# Designing a nanobody against a DUF4286 domain-containing protein

Target, from the Bacteroidota/Chlorobiota group: MLLYEVNLTVDGETAPRYSSWLREHIREMLGLDGFEAAVWYTTSDDGDTAPAPDEPTGERAWTVQYQVRDRDALQAYFDEHADELQEAGPEHGHHVAADRRVLEQKRLFQG

Starting nanobody binder, numbered sequentially like the target: QVQLQESGGGLVQPGGSLRLSCAASGTSGPIEFMGWYRQAPGKERELVASISSSGRAKYAESVEGRFTISRDNVKNTLYLQMNSLKPEDTAMYYCRDRVQGSWGQGTQVTVSS

In silico complex, binder last:
Amino acid sequence: MLLYEVNLTVDGETAPRYSSWLREHIREMLGLDGFEAAVWYTTSDDGDTAPAPDEPTGERAWTVQYQVRDRDALQAYFDEHADELQEAGPEHGHHVAADRRVLEQKRLFQG
Amino acid sequence: QVQLQESGGGLVQPGGSLRLSCAASGTSGPIEFMGWYRQAPGKERELVASISSSGRAKYAESVEGRFTISRDNVKNTLYLQMNSLKPEDTAMYYCRDRVQGSWGQGTQVTVSS
């Protein structure tokens, strides 16, 4: 079980259009073999009301974590799909930065 | 940011061999998925071979049996051993960190008599 994590910094003016694309993109990713679930996180401020993700307030920090079955499934994604799927988005010329990593579970703790 | 530097390209006769290297820096550990790509004049860039940090390799059909991808996780270096080279292997060869999408600057391989 692997976690493929995409950390996005999105210009506030770009955020509404990019948010719409990202929702559709995530659903497309979940159609790939071995991509089993995804969670989309945003930052929030303790004690303050955070603006909606599509509200212009400067940069937005979003994280999408994909649960991927194994390394073979993730390798197939990078071999066959990643270039097309990543290039289809409005990242170029829209002030969106992405930082990506692959995580492997070290230990599970349950309450 | 990951930095990738290819080396080992050159001019070689058909049937010859070359070994490409790609040194990676600016990362805190082994890059999980890497690959070699090539772009011939007038063609789109294509995946030649890919390898995971566990060493599982895959190849394009056009190079299977002739090329071998390998990596050294300690040196964070990617290799491509190219044997039985053909004129159609002539291209600029690129190393890529497939997780971040980063590219090297490329190294030219020319196969000509």
């Amino acid at each position: 079980m692997l976690l493929y994590e995409v950390n996005l910094t999105v210009d506030g003016e770009t955020a509404p259009r990019y948010s719409s694309w990202l929702r559709e993109h995530i659903r497309e990713m979940l159609g790939l073999d071995g991509f089993e679930a995804a969670v989309w996180y945003t930052t929030s401020d303790d004690g303050d009301t955070a603006p909606a993700p599509d509200e212009p307030t400067g940069e937005r920090a979003w994280t999408v974590q994909y649960q991927v079955r194994d390394r073979d499934a993730l390798q197939a994604y990078f071999d066959e799909h990643a270039d097309e799927l990543q290039e289809a988005g409005p990242e170029h010329g829209h002030h969106v930065a992405a930082d990506r990593r692959v995580l492997e579970q070290k230990r599970l703790f349950q309450g | 940011q990951v930095q990738l530097q290819e080396s080992g390209g050159g001019l070689v006769q058909p049937g010859g061999s070359l070994r490409l290297s790609c040194a990676a820096s600016g990362t805190s550990g082994p890059i999980e998925f890497m690959g070699w790509y090539r772009q011939a004049p007038g063609k789109e860039r294509e995946l030649v071979a890919s390898i995971s940090s566990s060493g599982r390799a895959k190849y394009a059909e056009s190079v299977e049996g002739r090329f071998t991808i390998s990596r050294d996780n300690v040196k964070n270096t990617l290799y491509l051993q190219m044997n039985s080279l053909k004129p159609e292997d002539t291209a600029m060869y690129y190393c890529r960190d497939r997780v971040q999408g980063s590219w090297g600057q490329g190294t030219q391989v020319t196969v000509s008599s």

All structures and binding changes here are computed predictions, not measurements.

## Trial 1: Phe33Leu

Binder Phe33, in CDR1, packs on the target's Leu74, Gln75, Phe78 and Val102. How should Phe33Leu rank against the template, our best design so far?

Prediction: Below it. No reliable pose emerges. Leucine is probably too small for this largely hydrophobic patch.

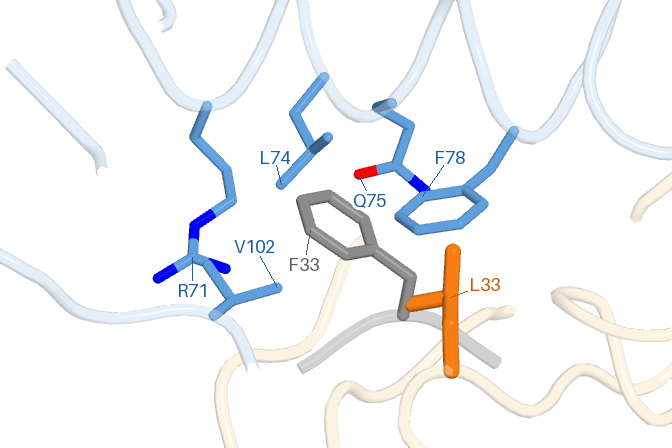
Phe33Leu near target Leu74, Phe78 and Val102, with the old side chain gray, the new one orange and target residues blue. These views use one predicted model apiece and draw its polar contacts as dashes; the description keeps to bonds found in a majority of the models.

## Trial 2: Phe33Trp and Val99Ala

Binder Phe33 covers that same patch, while Val99, in CDR3, rests against target Phe78, Arg100, Arg101 and Val102. Are Phe33Trp and Val99Ala bad news for binding?

Prediction: Yes, bad news. The complex cannot be placed with confidence. The larger ring could crowd the site, or alanine could leave a gap.

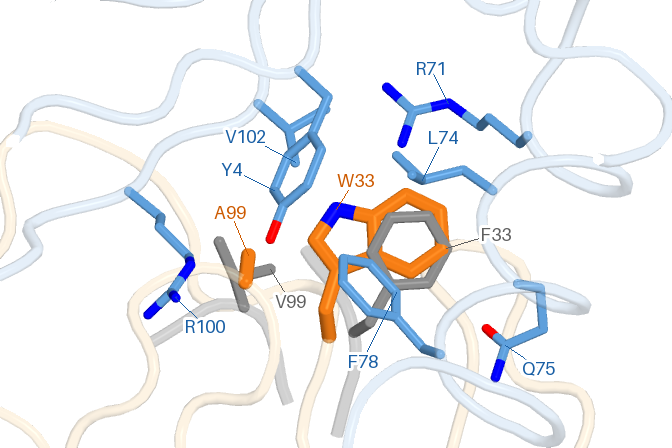
Phe33Trp and Val99Ala with target Leu74, Phe78, Arg100 and Val102.

## Trial 3: Val99Thr

Binder Val99 touches both the target's helical Phe78 and its Arg100–Val102 strand. Is the effect of Val99Thr on affinity positive, negative or null?

Prediction: Negative. The binding mode becomes uncertain. Threonine has nearly valine's shape, so its hydroxyl probably suits this nonpolar spot poorly.

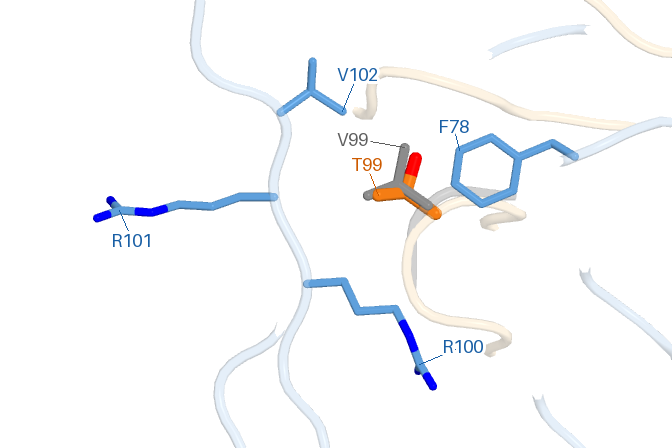
Val99Thr beside target Phe78, Arg100, Arg101 and Val102.

## Trial 4: Phe33Trp and Ser54Asp

Binder Phe33 lies on the hydrophobic patch, and Ser54, in CDR2, only grazes target Arg71. Does combining Phe33Trp with Ser54Asp make a stronger binder?

Prediction: Yes, stronger, and this becomes the template. Trp33 packs on target Arg71, Leu74, Phe78 and Val102 and hydrogen-bonds to Gln75, while Asp54 makes no lasting contact. Binder Tyr37 engages target Asp83, but Leu47 and Ser50 lose their contacts.

The broader ring may cover the patch better, and aspartate may complement nearby Arg71, though neither swap is isolated. Alanine now looks the likelier problem in trial 2.

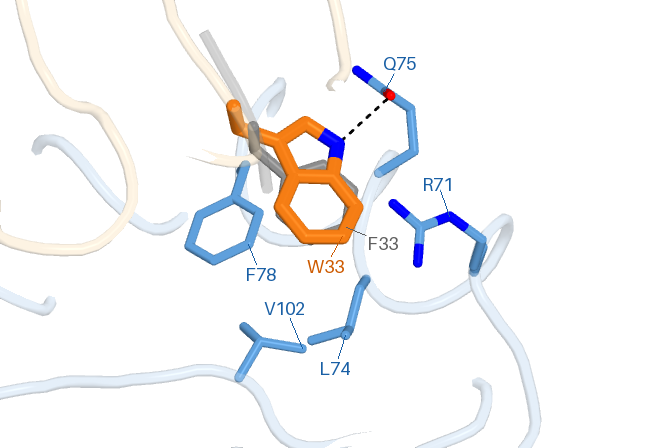
Phe33Trp among target Arg71, Leu74, Gln75, Phe78 and Val102.

## Trial 5: Arg98His

Binder Arg98, in CDR3, packs on target Phe78, hydrogen-bonds to its backbone and forms a salt bridge with Asp79. Its own backbone bonds to target Gln86. Would Arg98His hurt the binder's grip?

Prediction: No, it would improve it greatly, and His98 joins the template. Histidine keeps the Phe78 packing and Gln86 bond but gives up the other two interactions. Binder Leu47 and Ser50 regain target Asp79, while Tyr37 leaves Asp83. A compact ring may fit Phe78 better and free Asp79 for other partners.

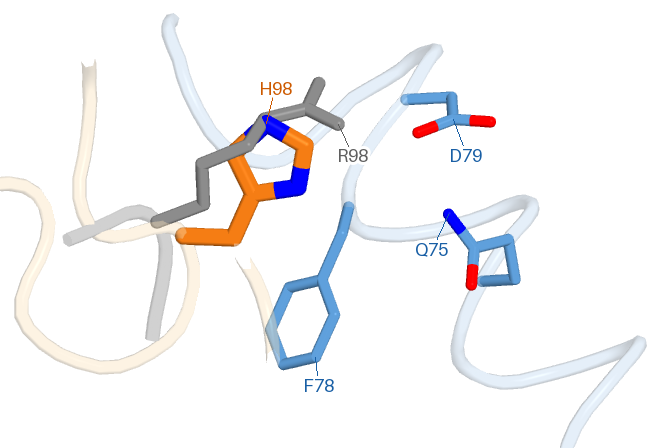
Arg98His beside target Gln75, Phe78 and Asp79.

## Trial 6: Asp54Gly and Val99Ser

Binder Asp54 now touches target Arg71, and Val99 adds a backbone bond with target Gln86 to its packing. With Asp54Gly and Val99Ser, how would the binder fare?

Prediction: Likely far worse than the template. No dependable pose is found. Small, polar serine probably repeats the earlier trouble at 99, though losing Asp54 may contribute.

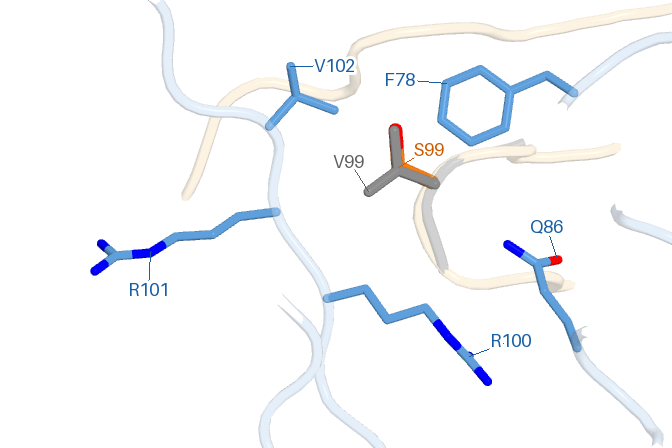
Val99Ser laid onto the template's pose, near target Phe78, Gln86 and Val102.

## Trial 7: Arg56Tyr and Arg96Ser

Binder Arg56, in CDR2, forms a salt bridge with target Asp72. Arg96, in CDR3, packs on target Asp83 and hydrogen-bonds to Gln86 and the Ala82 backbone. Where should Arg56Tyr with Arg96Ser rank?

Prediction: Far below the template. The pose is unresolved. Removing two positive charges facing acidic residues plausibly hurts, but we cannot divide the blame.

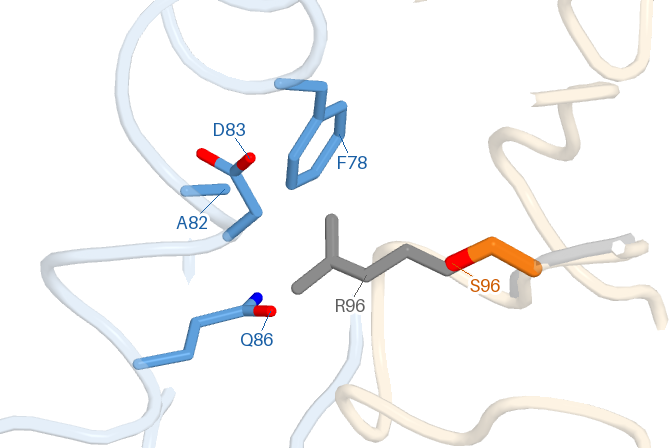
Arg96Ser laid onto the template's pose, near target Ala82, Asp83 and Gln86.

## Trial 8: Ser50Glu

Binder Ser50, in CDR2, hydrogen-bonds to target Gln75 and Asp79. Is Ser50Glu bad news for binding?

Prediction: Yes, very bad news. No convincing arrangement appears. Glutamate probably brings unwelcome bulk and negative charge up against Asp79.

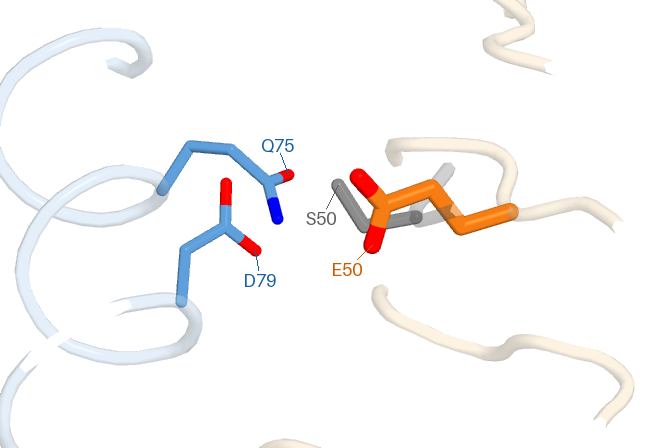
Ser50Glu facing target Gln75 and Asp79.

## Trial 9: Asp54Asn and Val99Ile

Binder Asp54 rests on target Arg71, and Val99 sits between target Phe78 and the strand. Is the effect of Asp54Asn with Val99Ile positive, negative or null?

Prediction: Strongly negative. Again the pose is uncertain. Isoleucine stays hydrophobic, so its extra carbon may overfill a snug site, but the lost charge at 54 could also matter.

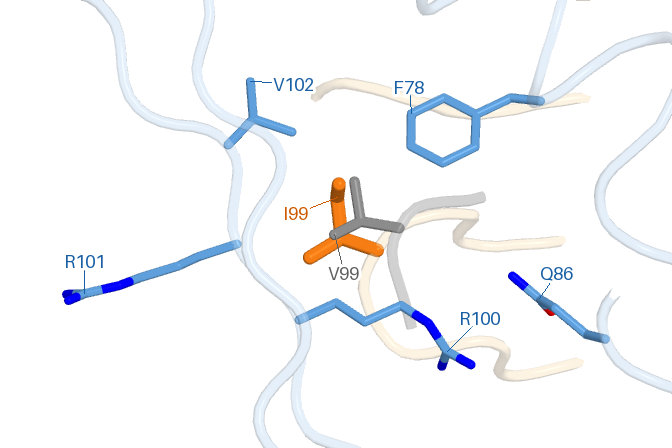
Val99Ile beside target Phe78, Gln86, Arg100 and Val102.

## Trial 10: Ser53Asn and Gly101Arg

Binder Ser53, in CDR2, hydrogen-bonds to target Arg71 and Glu104. Gly101, in CDR3, merely brushes target Gln86 and Glu87. Do Ser53Asn and Gly101Arg give a stronger binder?

Prediction: No, a much weaker one. Asn53 keeps both bonds. The new arginine packs on target Ala82, Gln86 and Arg100 and pairs with Asp83, but binder Arg96 and His98 lose their bonds to Gln86. That disruption, plus repulsion from target Arg100, may outweigh the gains.

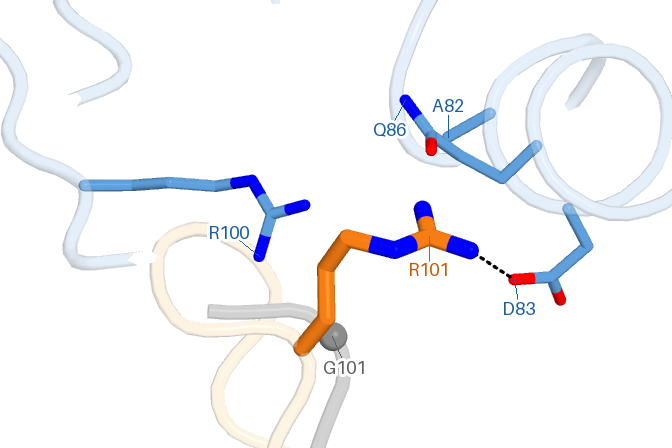
Gly101Arg among target Ala82, Asp83, Gln86 and Arg100.

## Trial 11: Gln100Lys and Gly101Ser

Binder Gln100, in CDR3, hydrogen-bonds to target Asp99, and both packs on and shares backbone bonds with target Arg100. Neighboring Gly101 makes little contact. Would Gln100Lys with Gly101Ser hurt the grip?

Prediction: Yes, it would weaken binding. Lysine forms a salt bridge with Asp99 but loses the packing and some bonding to Arg100. Ser101 bonds to target Gln86, while binder Arg96 and His98 cease to. The new interactions seem a poor trade for the old network.

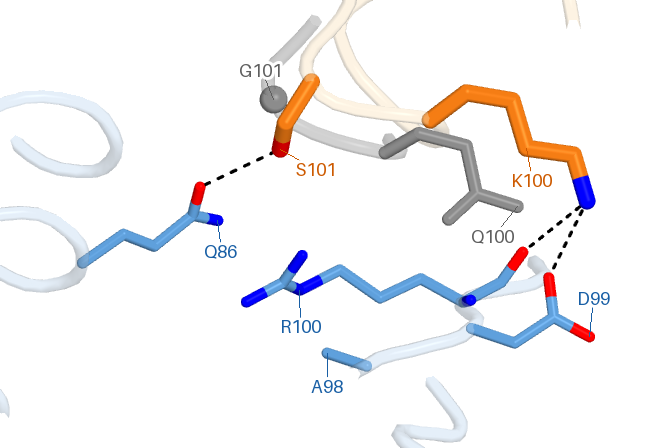
Gln100Lys and Gly101Ser near target Gln86, Asp99 and Arg100.

## Trial 12: Ser50Asp and Ser52Glu

Binder Ser50 bonds to target Gln75 and Asp79, and its CDR2 neighbor Ser52 skims Gln75. Carrying Ser50Asp and Ser52Glu, how would the binder fare?

Prediction: Likely far worse than the template. Asp50 loses both bonds and sits near Asp79, while Glu52 hardly reaches target Arg71. Binder Glu32 pairs with Arg71, but Arg56 loses its bridge to target Asp72. Repulsion from Asp79 would explain this trial and trial 8 alike.

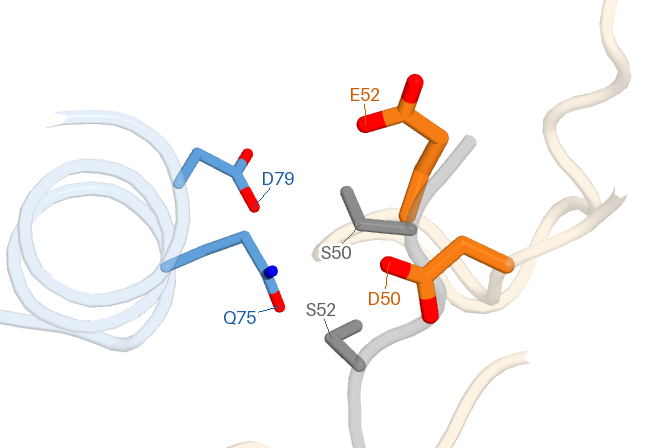
Ser50Asp and Ser52Glu near target Gln75 and Asp79.

## Trial 13: Ala57Thr and His98Arg

Binder Ala57, in CDR2, has no stable target contact. His98 packs on target Phe78 and bonds through its backbone to Gln86. How should Ala57Thr with His98Arg rank?

Prediction: Far below the template. Thr57 also stays out of contact. Arg98 recovers its bridge to target Asp79, and binder Leu47 and Ser50 lose that residue. This mirrors trial 5, pointing to arginine as the likely cause.

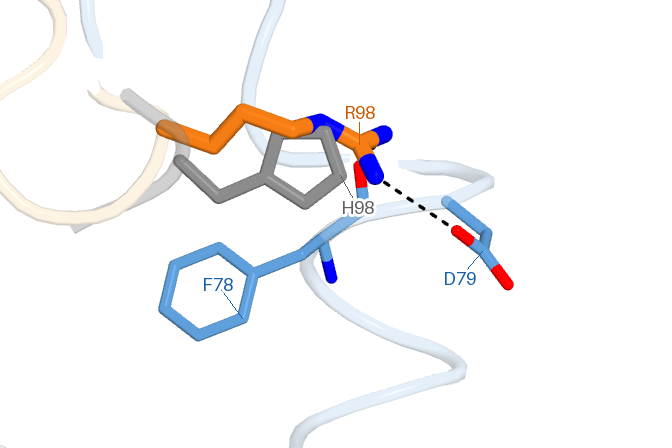
His98Arg beside target Phe78 and Asp79.

## Trial 14: Gly101Tyr

Binder Gly101 lies at the fringe of target Gln86 and Glu87. Is Gly101Tyr bad news for binding?

Prediction: Yes, very bad news. Tyrosine packs on target Ala82 and Gln86, but binder His98 and Val99 lose their backbone bonds to Gln86. Every replacement tried here accompanies the loss of the His98 bond, suggesting that glycine gives the loop room or flexibility to make it.

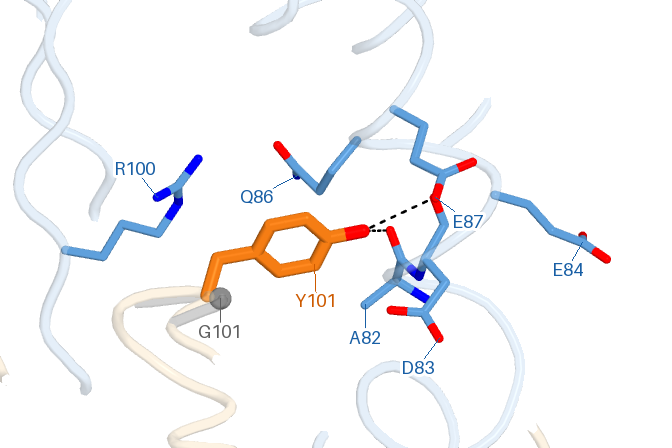
Gly101Tyr near target Ala82, Asp83, Gln86 and Glu87.

## Trial 15: Arg96Gly

Binder Arg96 reaches target Ala82, Asp83 and Gln86. Is the effect of Arg96Gly on affinity positive, negative or null?

Prediction: Strongly negative. No trustworthy pose remains. Arginine's reach and charge probably anchor this helix, and their loss could also account for trial 7.

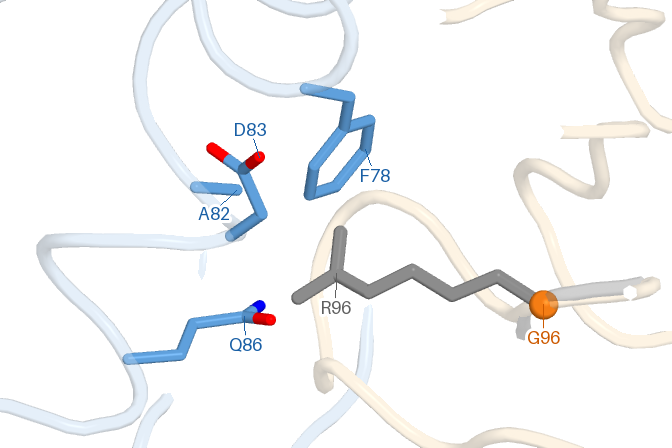
Arg96Gly laid onto the template's pose, near target Ala82, Asp83 and Gln86.

## Trial 16: Ser52Asn and Arg56Ser

Binder Ser52 scarcely meets target Gln75, while Arg56 bridges to target Asp72. Do Ser52Asn and Arg56Ser make a stronger binder?

Prediction: Yes, stronger, and both enter the template. Asn52 packs on target Arg71 and Gln75 and hydrogen-bonds to Gln75, as does the Ser56 backbone. Binder Lys58 takes over the Asp72 bridge, and Trp33 reaches target Leu2, although Glu32 nears the like-charged target Glu104. Together the swaps seem to improve the fit around Gln75 without leaving Asp72 unpaired.

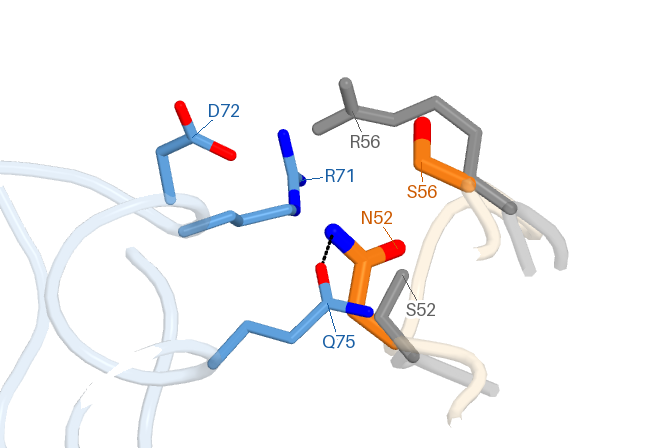
Ser52Asn and Arg56Ser near target Arg71, Asp72 and Gln75.

## What this target wants from a binder

The best design carries Phe33Trp, Ser52Asn, Ser54Asp, Arg56Ser and Arg98His. Its modelled interface is confident, and it is predicted to bind far better than the start.

Final sequence: QVQLQESGGGLVQPGGSLRLSCAASGTSGPIEWMGWYRQAPGKERELVASINSDGSAKYAESVEGRFTISRDNVKNTLYLQMNSLKPEDTAMYYCRDHVQGSWGQGTQVTVSS

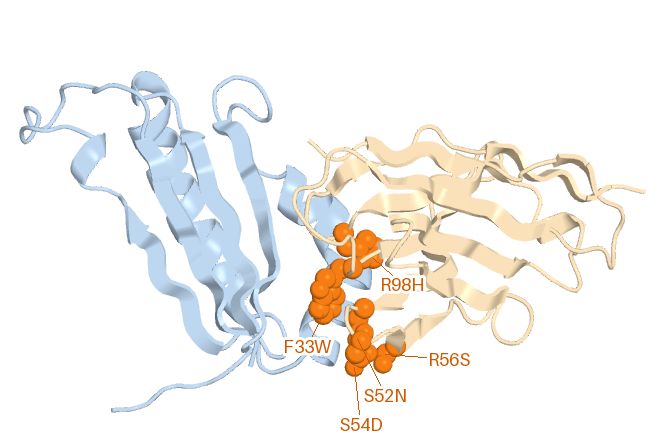
The final complex, with the target pale blue, the binder pale orange and side chains that differ from the start as orange spheres.

The predictions favor a hydrophobic center, with a large aromatic at binder position 33 and valine at 99 covering target Phe78 and Val102. They prefer histidine to arginine at 98, and favor keeping Arg96, Gln100 and Gly101, which appear to support the bonds to target Gln86 and the strand.

In CDR2, they favor a small, neutral hydrogen bonder at 50 for target Gln75 and Asp79. Asn52, Asp54 and Ser56 suit the region around target Arg71 and Gln75, with Lys58 pairing with Asp72, though those swaps improve the predictions only in pairs tested together.

They argue against shrinking 33 or 96, replacing Val99, putting an acid at 50 or adding a side chain at 101. An extra salt bridge is no guarantee of better predicted binding, particularly when it displaces existing hydrogen bonds.